Target, a DUF7661 domain-containing protein from Gammaproteobacteria (possibly just one domain of it): MKFDIFGKKILEVTRQGNEWQACYCGTGGVKRKAEDIRIPAGINEAELEDYIADIFHEWANAEHPHIIRLS

Starting binder, a 124-residue nanobody: QVQLVESGGGLVQAGDSLRVSCAGSGFTFSAYTMGWFRQAPGKEREFVASILKEKWPDYADSVRGRFTISRDNAESMMYLQMNSLKPEDTAVYYCAAAENYSGGLFRPSLIDYWGQGTQVTVSS

Predicted starting complex, target first:
Amino acid sequence: MKFDIFGKKILEVTRQGNEWQACYCGTGGVKRKAEDIRIPAGINEAELEDYIADIFHEWANAEHPHIIRLS
Amino acid sequence: QVQLVESGGGLVQAGDSLRVSCAGSGFTFSAYTMGWFRQAPGKEREFVASILKEKWPDYADSVRGRFTISRDNAESMMYLQMNSLKPEDTAVYYCAAAENYSGGLFRPSLIDYWGQGTQVTVSS
């Protein structure tokens, strides 16, 4: 799954075993591990959008007031 | 003036339950991610649990399934229900608050305010 985080970064979230992995998607398809965030294993797929919106809420701005699920 | 005041610590037997509480004042409680840390003698302060808003709890692996964090933003209270206590849970438990938490590890360096701590002792 990919999310546009208030127009600032693209976050890709994948399930790996019983844990979530998160990466920032950069230019040219380069991905970097999102070491600044933690997604608790108890968050299910249906909750991810709301969770991500909550942990990044300070990035919201007038041009981009919401996160957008890209995939 | 910000205050975090823990209560409910004590001496219990292994297998017992105990509930500790944290009362917050002097700040907008709902704007903060709240959590619990603990420090055993001779060890560094370690993460126990956190709760973002009233909705997103997180736990250290050592306590998952035994401890439950909750908060009541209307009453400016946070709680930690500790079940199936073990001697290794013996520590001073600290209430912690962070305003600029952005979903990373809830680390001591991110904490804006600490409580004074409450002692929990679990005898075998």

The site joins a target loop, including D36, I37, R38 and P40, to an acid-rich helical region from E47 to W59. Numbering is sequential along each chain, with no antibody scheme. Every structure and every verdict on binding here comes from computation, and none from experiment.

At the start, the binder's CDR2 loop supplies most contacts. Its W56 lies against target I43, E47, D50, Y51 and D54, hydrogen-bonding to the last. Binder K53 forms a salt bridge with target D54, and binder D58 with target R38. In CDR3, G103 makes a backbone-to-backbone hydrogen bond with target R38. Each variant is compared with the parent sequence, meaning the best design so far.

## Variant 1: CDR2 and CDR3 together

W56F+E99N+G103M+L105T is disfavored by the calculation. The binder no longer has a reliable placement on the target. Phenylalanine is smaller than tryptophan and cannot donate its hydrogen bond to target D54, so W56F is a plausible cause, but the three CDR3 swaps could also contribute.

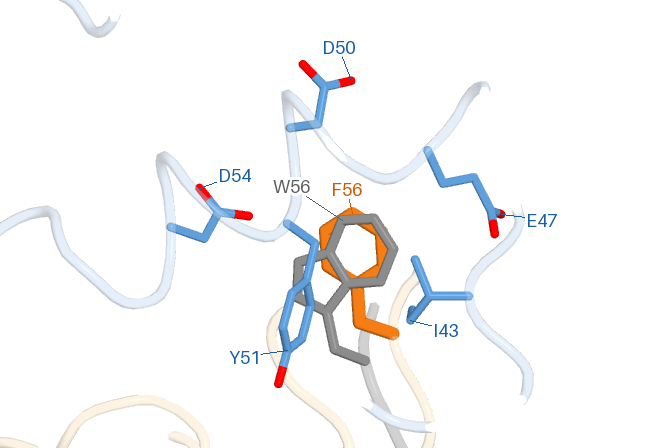
W56F beside target I43, E47, D50, Y51 and D54, with the old side chain gray, the new one orange and target residues blue. The close-ups each come from a single predicted structure, whose polar contacts are dashed; the description keeps to bonds found in a majority of the models.

## Variant 2: tyrosine at 55

The calculation disfavors K55Y. Binder K55 only grazes target D50 and D54, yet with tyrosine there the model cannot dock the binder with confidence. A positive charge may help near these acids even without close contact.

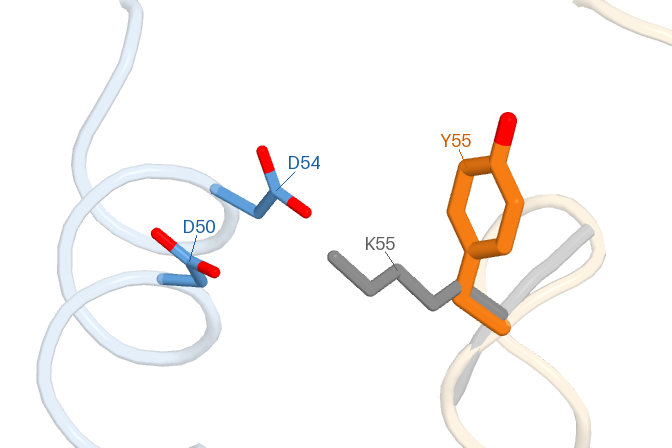
K55Y with target D50 and D54.

## Variant 3: valine at 56

W56V is disfavored. No dependable complex is predicted. A short, branched valine can neither span the target surface from I43 to D54 nor supply the indole's hydrogen bond. This swap comes alone, so it is direct evidence that the model relies on binder W56.

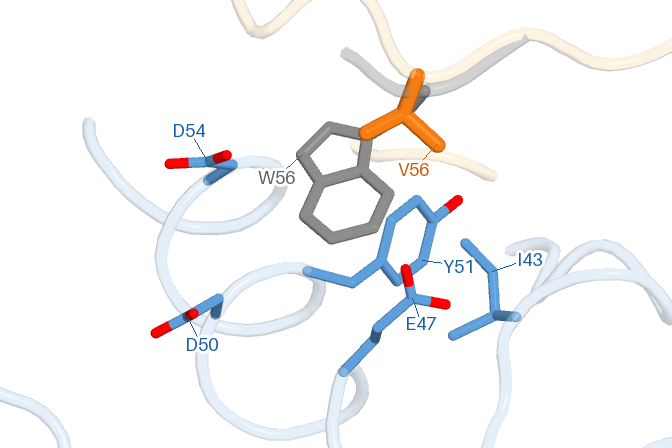
W56V, overlaid on the parent's pose, with target I43, E47, D50, Y51 and D54.

## Variant 4: arginine at 101

Y101R is favored by the calculation and enters the parent sequence. The tyrosine has no consistent partner, whereas the arginine brushes target E58. Binder L105 also settles against target D36 and I37. Attraction to the acidic surface may help seat CDR3, although the arginine's own contact is light.

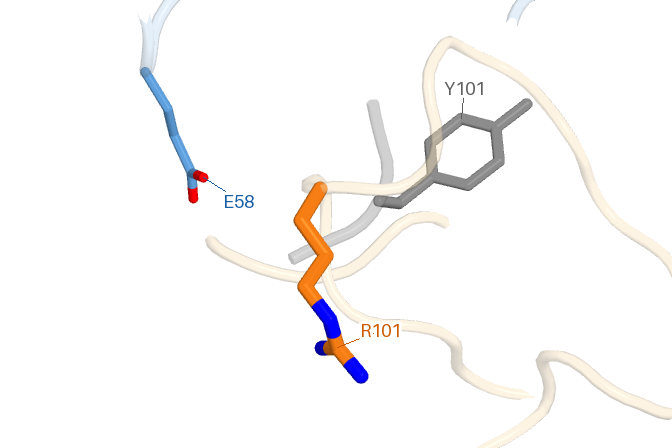
Y101R with target E58.

## Variant 5: positions 58, 101 and 102

D58A+R101T+S102L comes out disfavored. Binder A58 still touches target P40 but loses the salt bridge to R38, and binder T101 has no lasting contact. There are gains too: binder L102 meets target F56, binder F47 meets target R38, and binder G103 bonds to the backbone of target I55. Losing two complementary charges probably outweighs them.

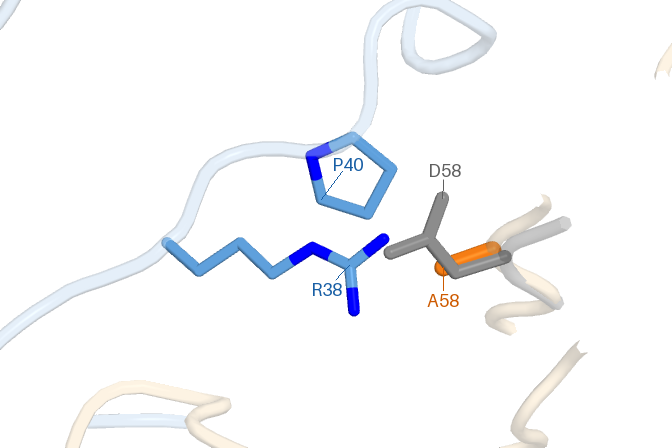
D58A with target R38 and P40.

## Variant 6: proline at 102

The calculation favors S102P, and it is carried forward. The serine only skims target D36, while the proline rests against target F56 and W59. Binder G103 adds a backbone hydrogen bond with target I55. Proline's nonpolar ring suits aromatic neighbors, and its restricted backbone may also steady the loop.

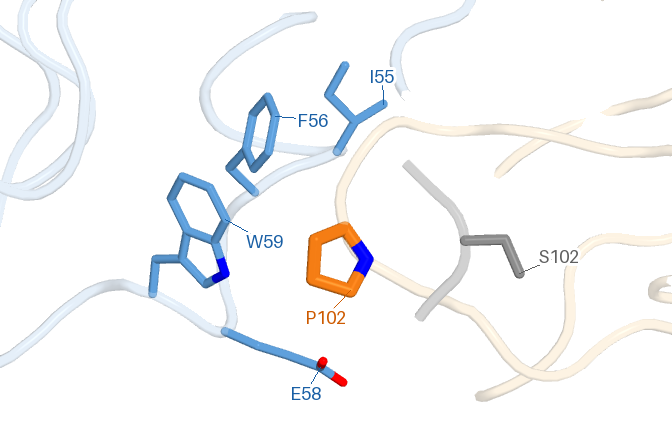
S102P, with the earlier binder overlaid on the new pose, beside target I55, F56, E58 and W59.

## Variant 7: position 53 and a stretch of CDR3

K53G+N100L+R101Y+P102D is strongly disfavored. Binder G53 gives up the salt bridge to target D54, and binder D102 loses the contacts with target F56 and W59. Binder L100 finds no steady partner, though Y101 reaches target H57. The lost bridge and aromatic packing are likely causes, but their shares cannot be separated.

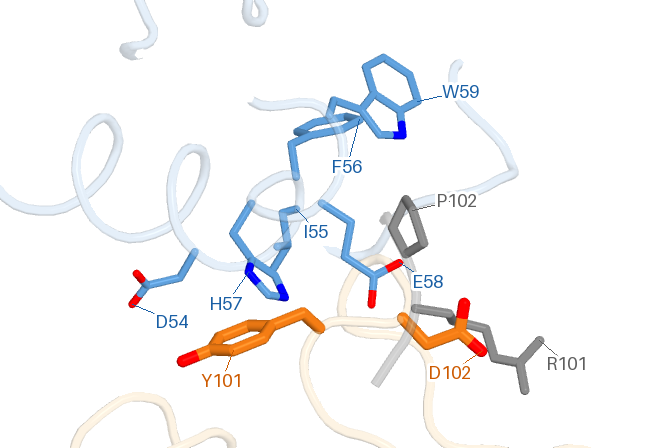
P102D and R101Y with target residues D54 through W59.

## Variant 8: tyrosine at 58

D58Y is disfavored by a wide margin. In the parent sequence, binder D58 pairs with target R38 and touches P40. With tyrosine, the binding mode becomes uncertain. Variant 5 also removes this acid and also loses ground, which suggests that the charge matters. The ring's bulk may add a further cost.

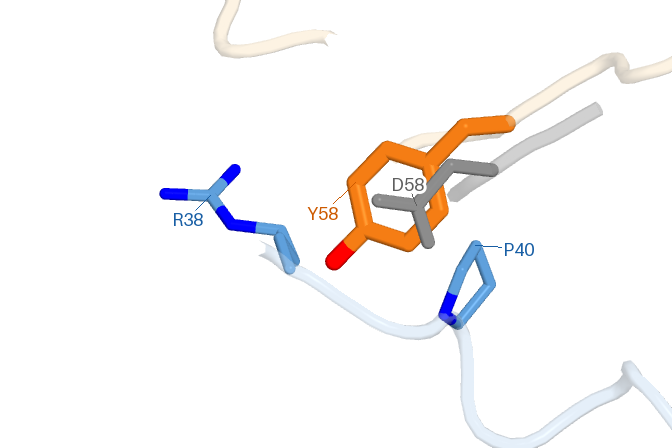
D58Y with target R38 and P40.

## Variant 9: leucine at 103

The calculation disfavors G103L. Leucine keeps the backbone bonds to target R38 and I55 and adds contacts with target D36, I37 and F56. However, binder P102 loses touch with target W59. The two binder neighbors may be competing for one patch, so added contacts need not bring a net gain.

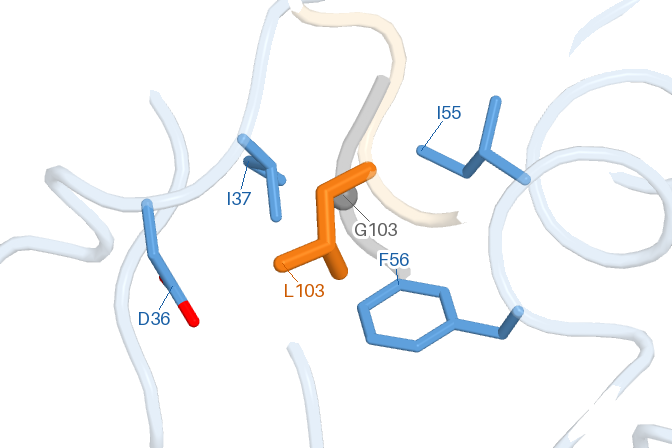
G103L with target D36, I37, I55 and F56.

## Variant 10: three conservative swaps

E54D+K55R+N100S is disfavored. Binder R55 gains a salt bridge with target D50, binder position 54 still has no steady contact, and binder S100 grazes target E58 as the asparagine does. These contacts do not explain the result.

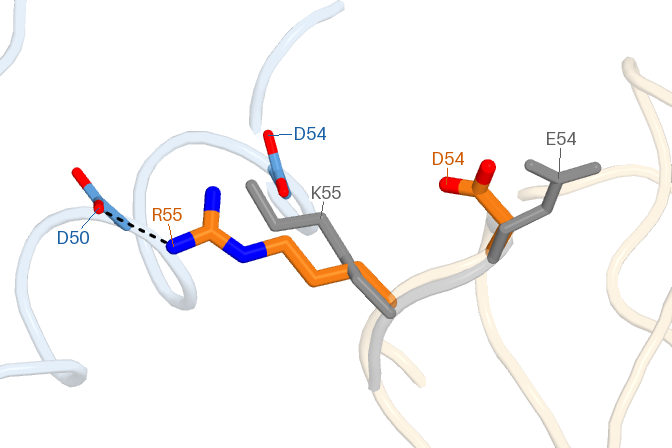
K55R and E54D on the binder, with target D50 and D54.

## Variant 11: two swaps each in CDR2 and CDR3

The calculation strongly disfavors K53R+D58T+G103L+G104R. It finds no trustworthy arrangement of the two proteins. The variant removes the acid that pairs with target R38 and puts an arginine at binder 104, close to that same positive residue. Repulsion is plausible, but G103L is already disfavored alone, and the effect of K53R is unknown.

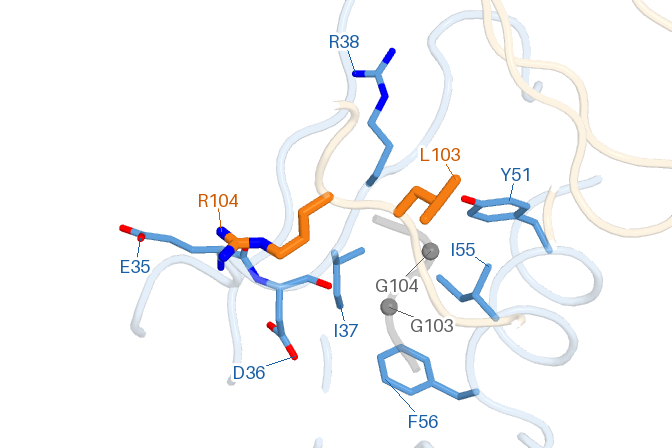
G104R and G103L, overlaid on the parent's pose, with target E35 through R38, Y51, I55 and F56.

## Variant 12: phenylalanine at 103

G103F comes out disfavored. The ring contacts target D36, I37, F56 and W59, and the backbone bonds survive, but binder P102 loses both target F56 and W59. As with leucine, the new side chain appears to gain its place at the proline's expense.

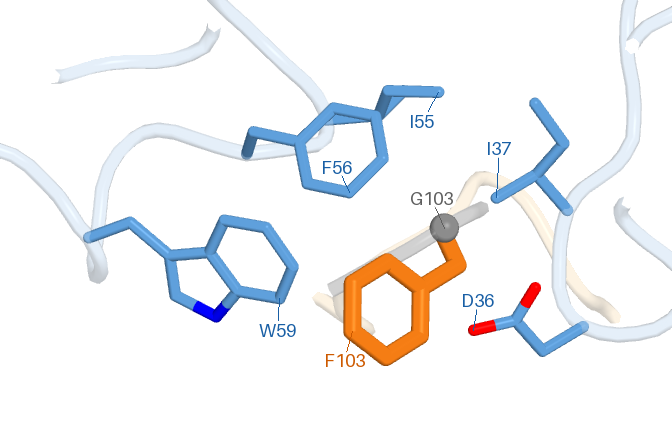
G103F with target D36, I37, I55, F56 and W59.

## Variant 13: positions 100, 104 and 105

N100Y+G104D+L105Q is heavily disfavored. The predicted complex is too uncertain to read new contacts from. Glutamine replaces a leucine that lies against target D36 and I37, and binder D104 brings an acid near target D36. Either could hurt, as could the added bulk at binder 100.

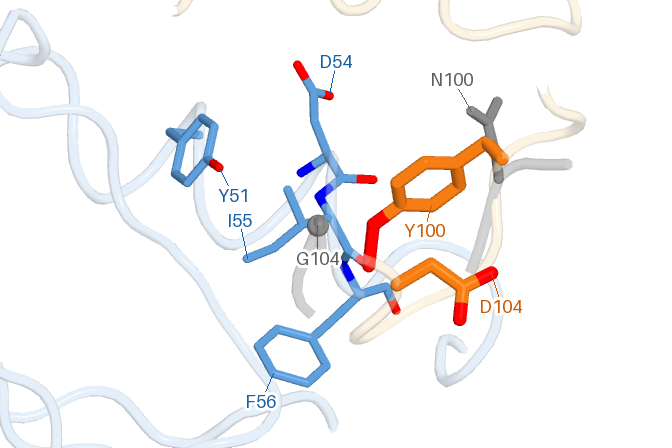
N100Y and G104D with target Y51, D54, I55 and F56.

## Variant 14: positions 54, 57 and 102

E54D+P57Y+P102H is favored, and all three swaps join the parent sequence. Binder D54 has no steady contact, and binder Y57 only grazes target P40, as the proline does. Binder H102 gives up target F56 and W59 for a light touch on D36. Binder G103 loses its bond to target I55, while binder N100 gains a backbone hydrogen bond to target H57.

CDR3 seems to shift, but the contacts do not clearly account for the gain, and no one swap can take the credit.

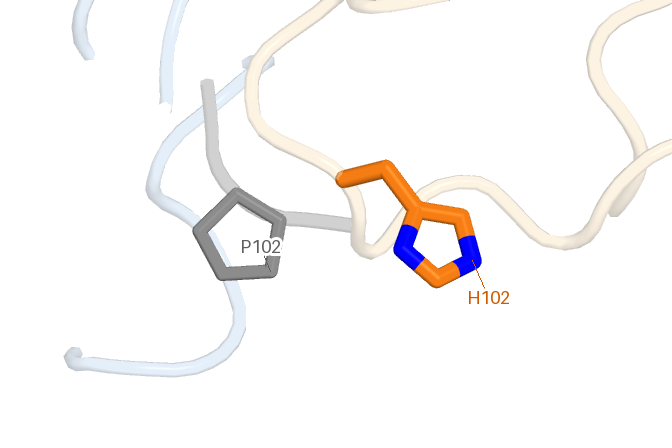
P102H, with the earlier binder overlaid on the new pose and no target residue near enough to draw.

## Variant 15: position 57 and three CDR3 swaps

Y57P+A98R+N100E+G103I is disfavored by a large margin. Binder I103 reaches target I37, I55, F56 and W59 but lacks the backbone bond to R38, and binder E100 loses the bond to target H57. Contacts at binder 57 and 98 are unchanged. The extra nonpolar packing may not repay the lost hydrogen bonds, particularly with a new acid facing an acidic surface.

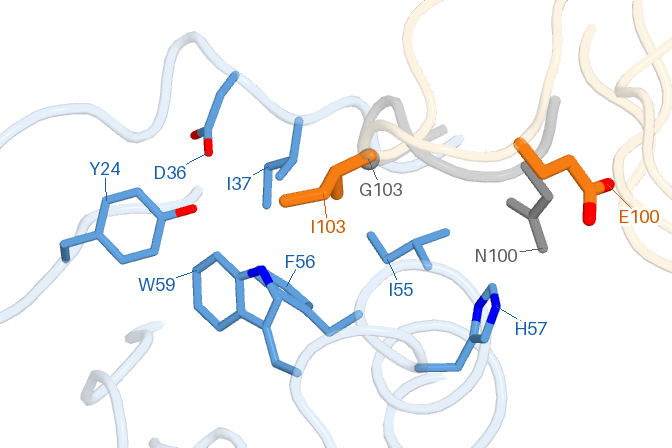
G103I and N100E with target residues including I37, I55, F56, H57 and W59.

## Variant 16: position 52 and three CDR3 swaps

The calculation strongly disfavors L52A+N100R+R101Y+L105I. No convincing docking remains. In the current parent sequence, binder N100 bonds to target H57, R101 now forms a salt bridge with target E58, L105 lies against target D36 and I37, and L52 skims target I55. Disturbing them together probably unseats CDR3.

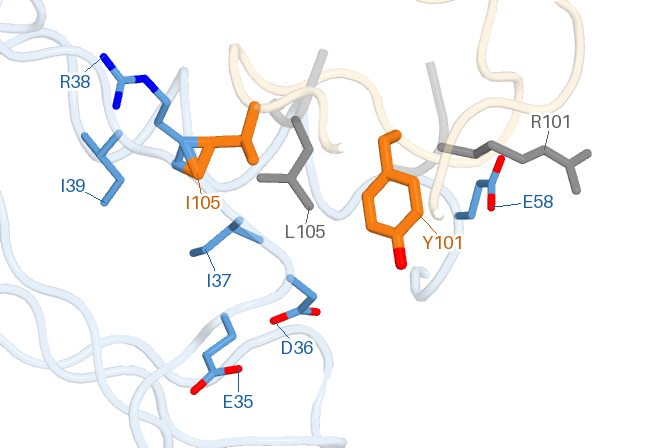
L105I and R101Y with target E35 through I39 and E58.

## Variant 17: leucine at 31

A31L is about neutral in the calculation and is not kept. Neither residue at this CDR1 position contacts the target consistently, which fits the lack of effect.

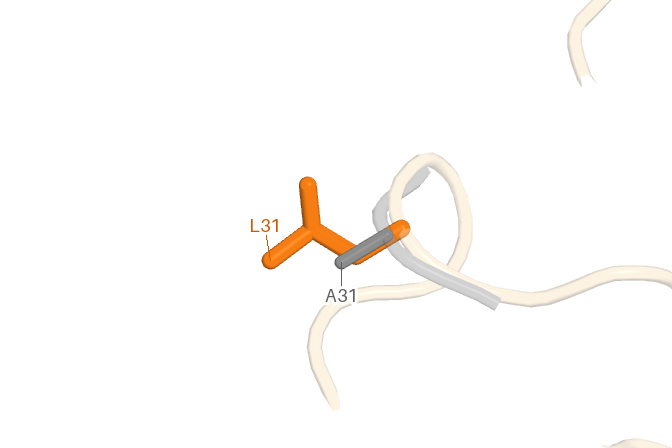
A31L, with no target residue near enough to draw.

## Variant 18: position 55 and three CDR3 swaps

The calculation favors K55R+A98Q+G103Y+S109D, which becomes the parent sequence. Binder Y103 nestles against target I37, I55, F56 and W59, keeps the backbone bond to R38, and adds a hydrogen bond to W59. Binder R55 forms a salt bridge with target D50, and binder N100 gains packing against target H57. Binder Q98 and D109 have no steady partners.

Why might tyrosine fit where leucine and phenylalanine are disfavored? Its hydroxyl offers a bond they cannot make, and binder P102 is no longer there to compete for the patch. Both are inferences, since four swaps arrive together. The R55 bridge also appears in disfavored variant 10, so it does not guarantee a gain.

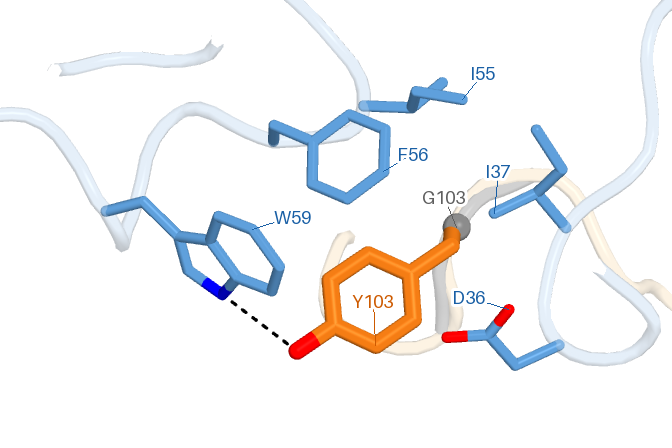
G103Y with target D36, I37, I55, F56 and W59.

## Variant 19: valine at 103

Y103V is strongly disfavored, so tyrosine stays. Valine retains contact with target I37, I55 and F56 and the backbone bond to R38, but loses both the packing and the hydrogen bond with W59. This lone swap shows that binder Y103 matters to the prediction in this setting, probably because it reaches target W59.

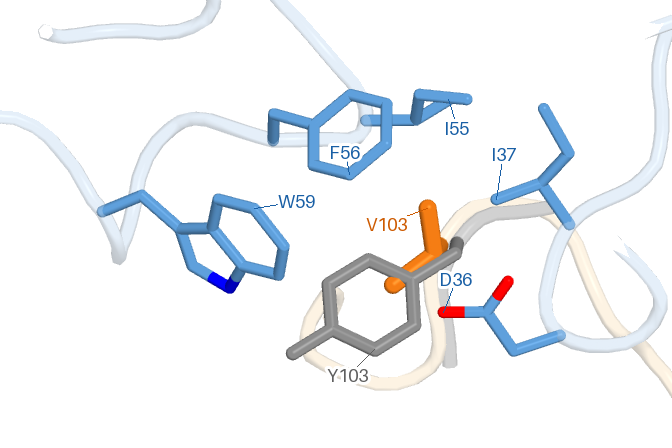
Y103V with target D36, I37, I55, F56 and W59.

## The resulting design

The best design overall is variant 18: QVQLVESGGGLVQAGDSLRVSCAGSGFTFSAYTMGWFRQAPGKEREFVASILKDRWYDYADSVRGRFTISRDNAESMMYLQMNSLKPEDTAVYYCAAQENRHYGLFRPDLIDYWGQGTQVTVSS

It differs from the start by E54D+K55R+P57Y+A98Q+Y101R+S102H+G103Y+S109D. The calculation strongly favors it over the starting nanobody and models its interface with confidence.

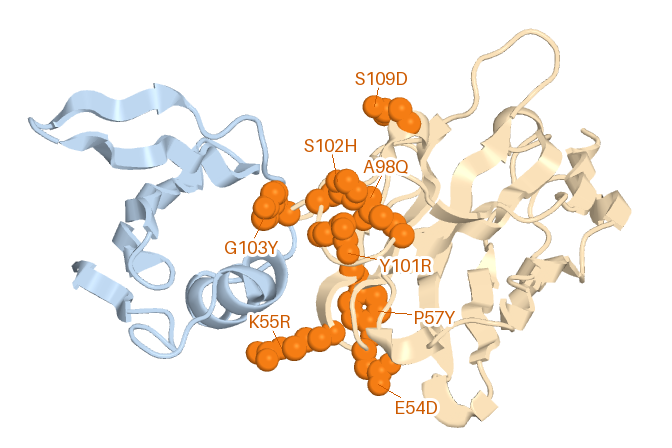
The final complex, with the target pale blue, the binder pale orange and side chains that differ from the start as orange spheres.

## What this target wants from a binder

In CDR2, the predictions favor a large ring that can donate a hydrogen bond, W56, flanked by charges that complement the target. Binder K53 and R55 meet target D54 and D50, respectively, while binder D58 meets target R38. Single swaps support tryptophan at 56, an acid at 58 and a basic residue at 55. The case for K53 rests on its contacts and on combined swaps.

In CDR3, they favor tyrosine at 103, alongside H102, covering target I37, I55, F56 and W59 while its backbone stays bonded to R38. The preferred design also has arginine at 101 by target E58, a small polar asparagine at 100 bonding to target D54 and H57, and leucine at 105 against target D36 and I37. The last two are never tested alone.

The predictions argue against shrinking binder W56 or Y103, removing the acid at 58, or adding bulk at 103 while proline occupies 102. New acids at binder 100, 102 and 104 also deserve caution, though they appear only in combinations. Overall, the calculation tends to favor extra packing when the existing salt bridges and the backbone bond to target R38 stay intact and no neighbor is displaced.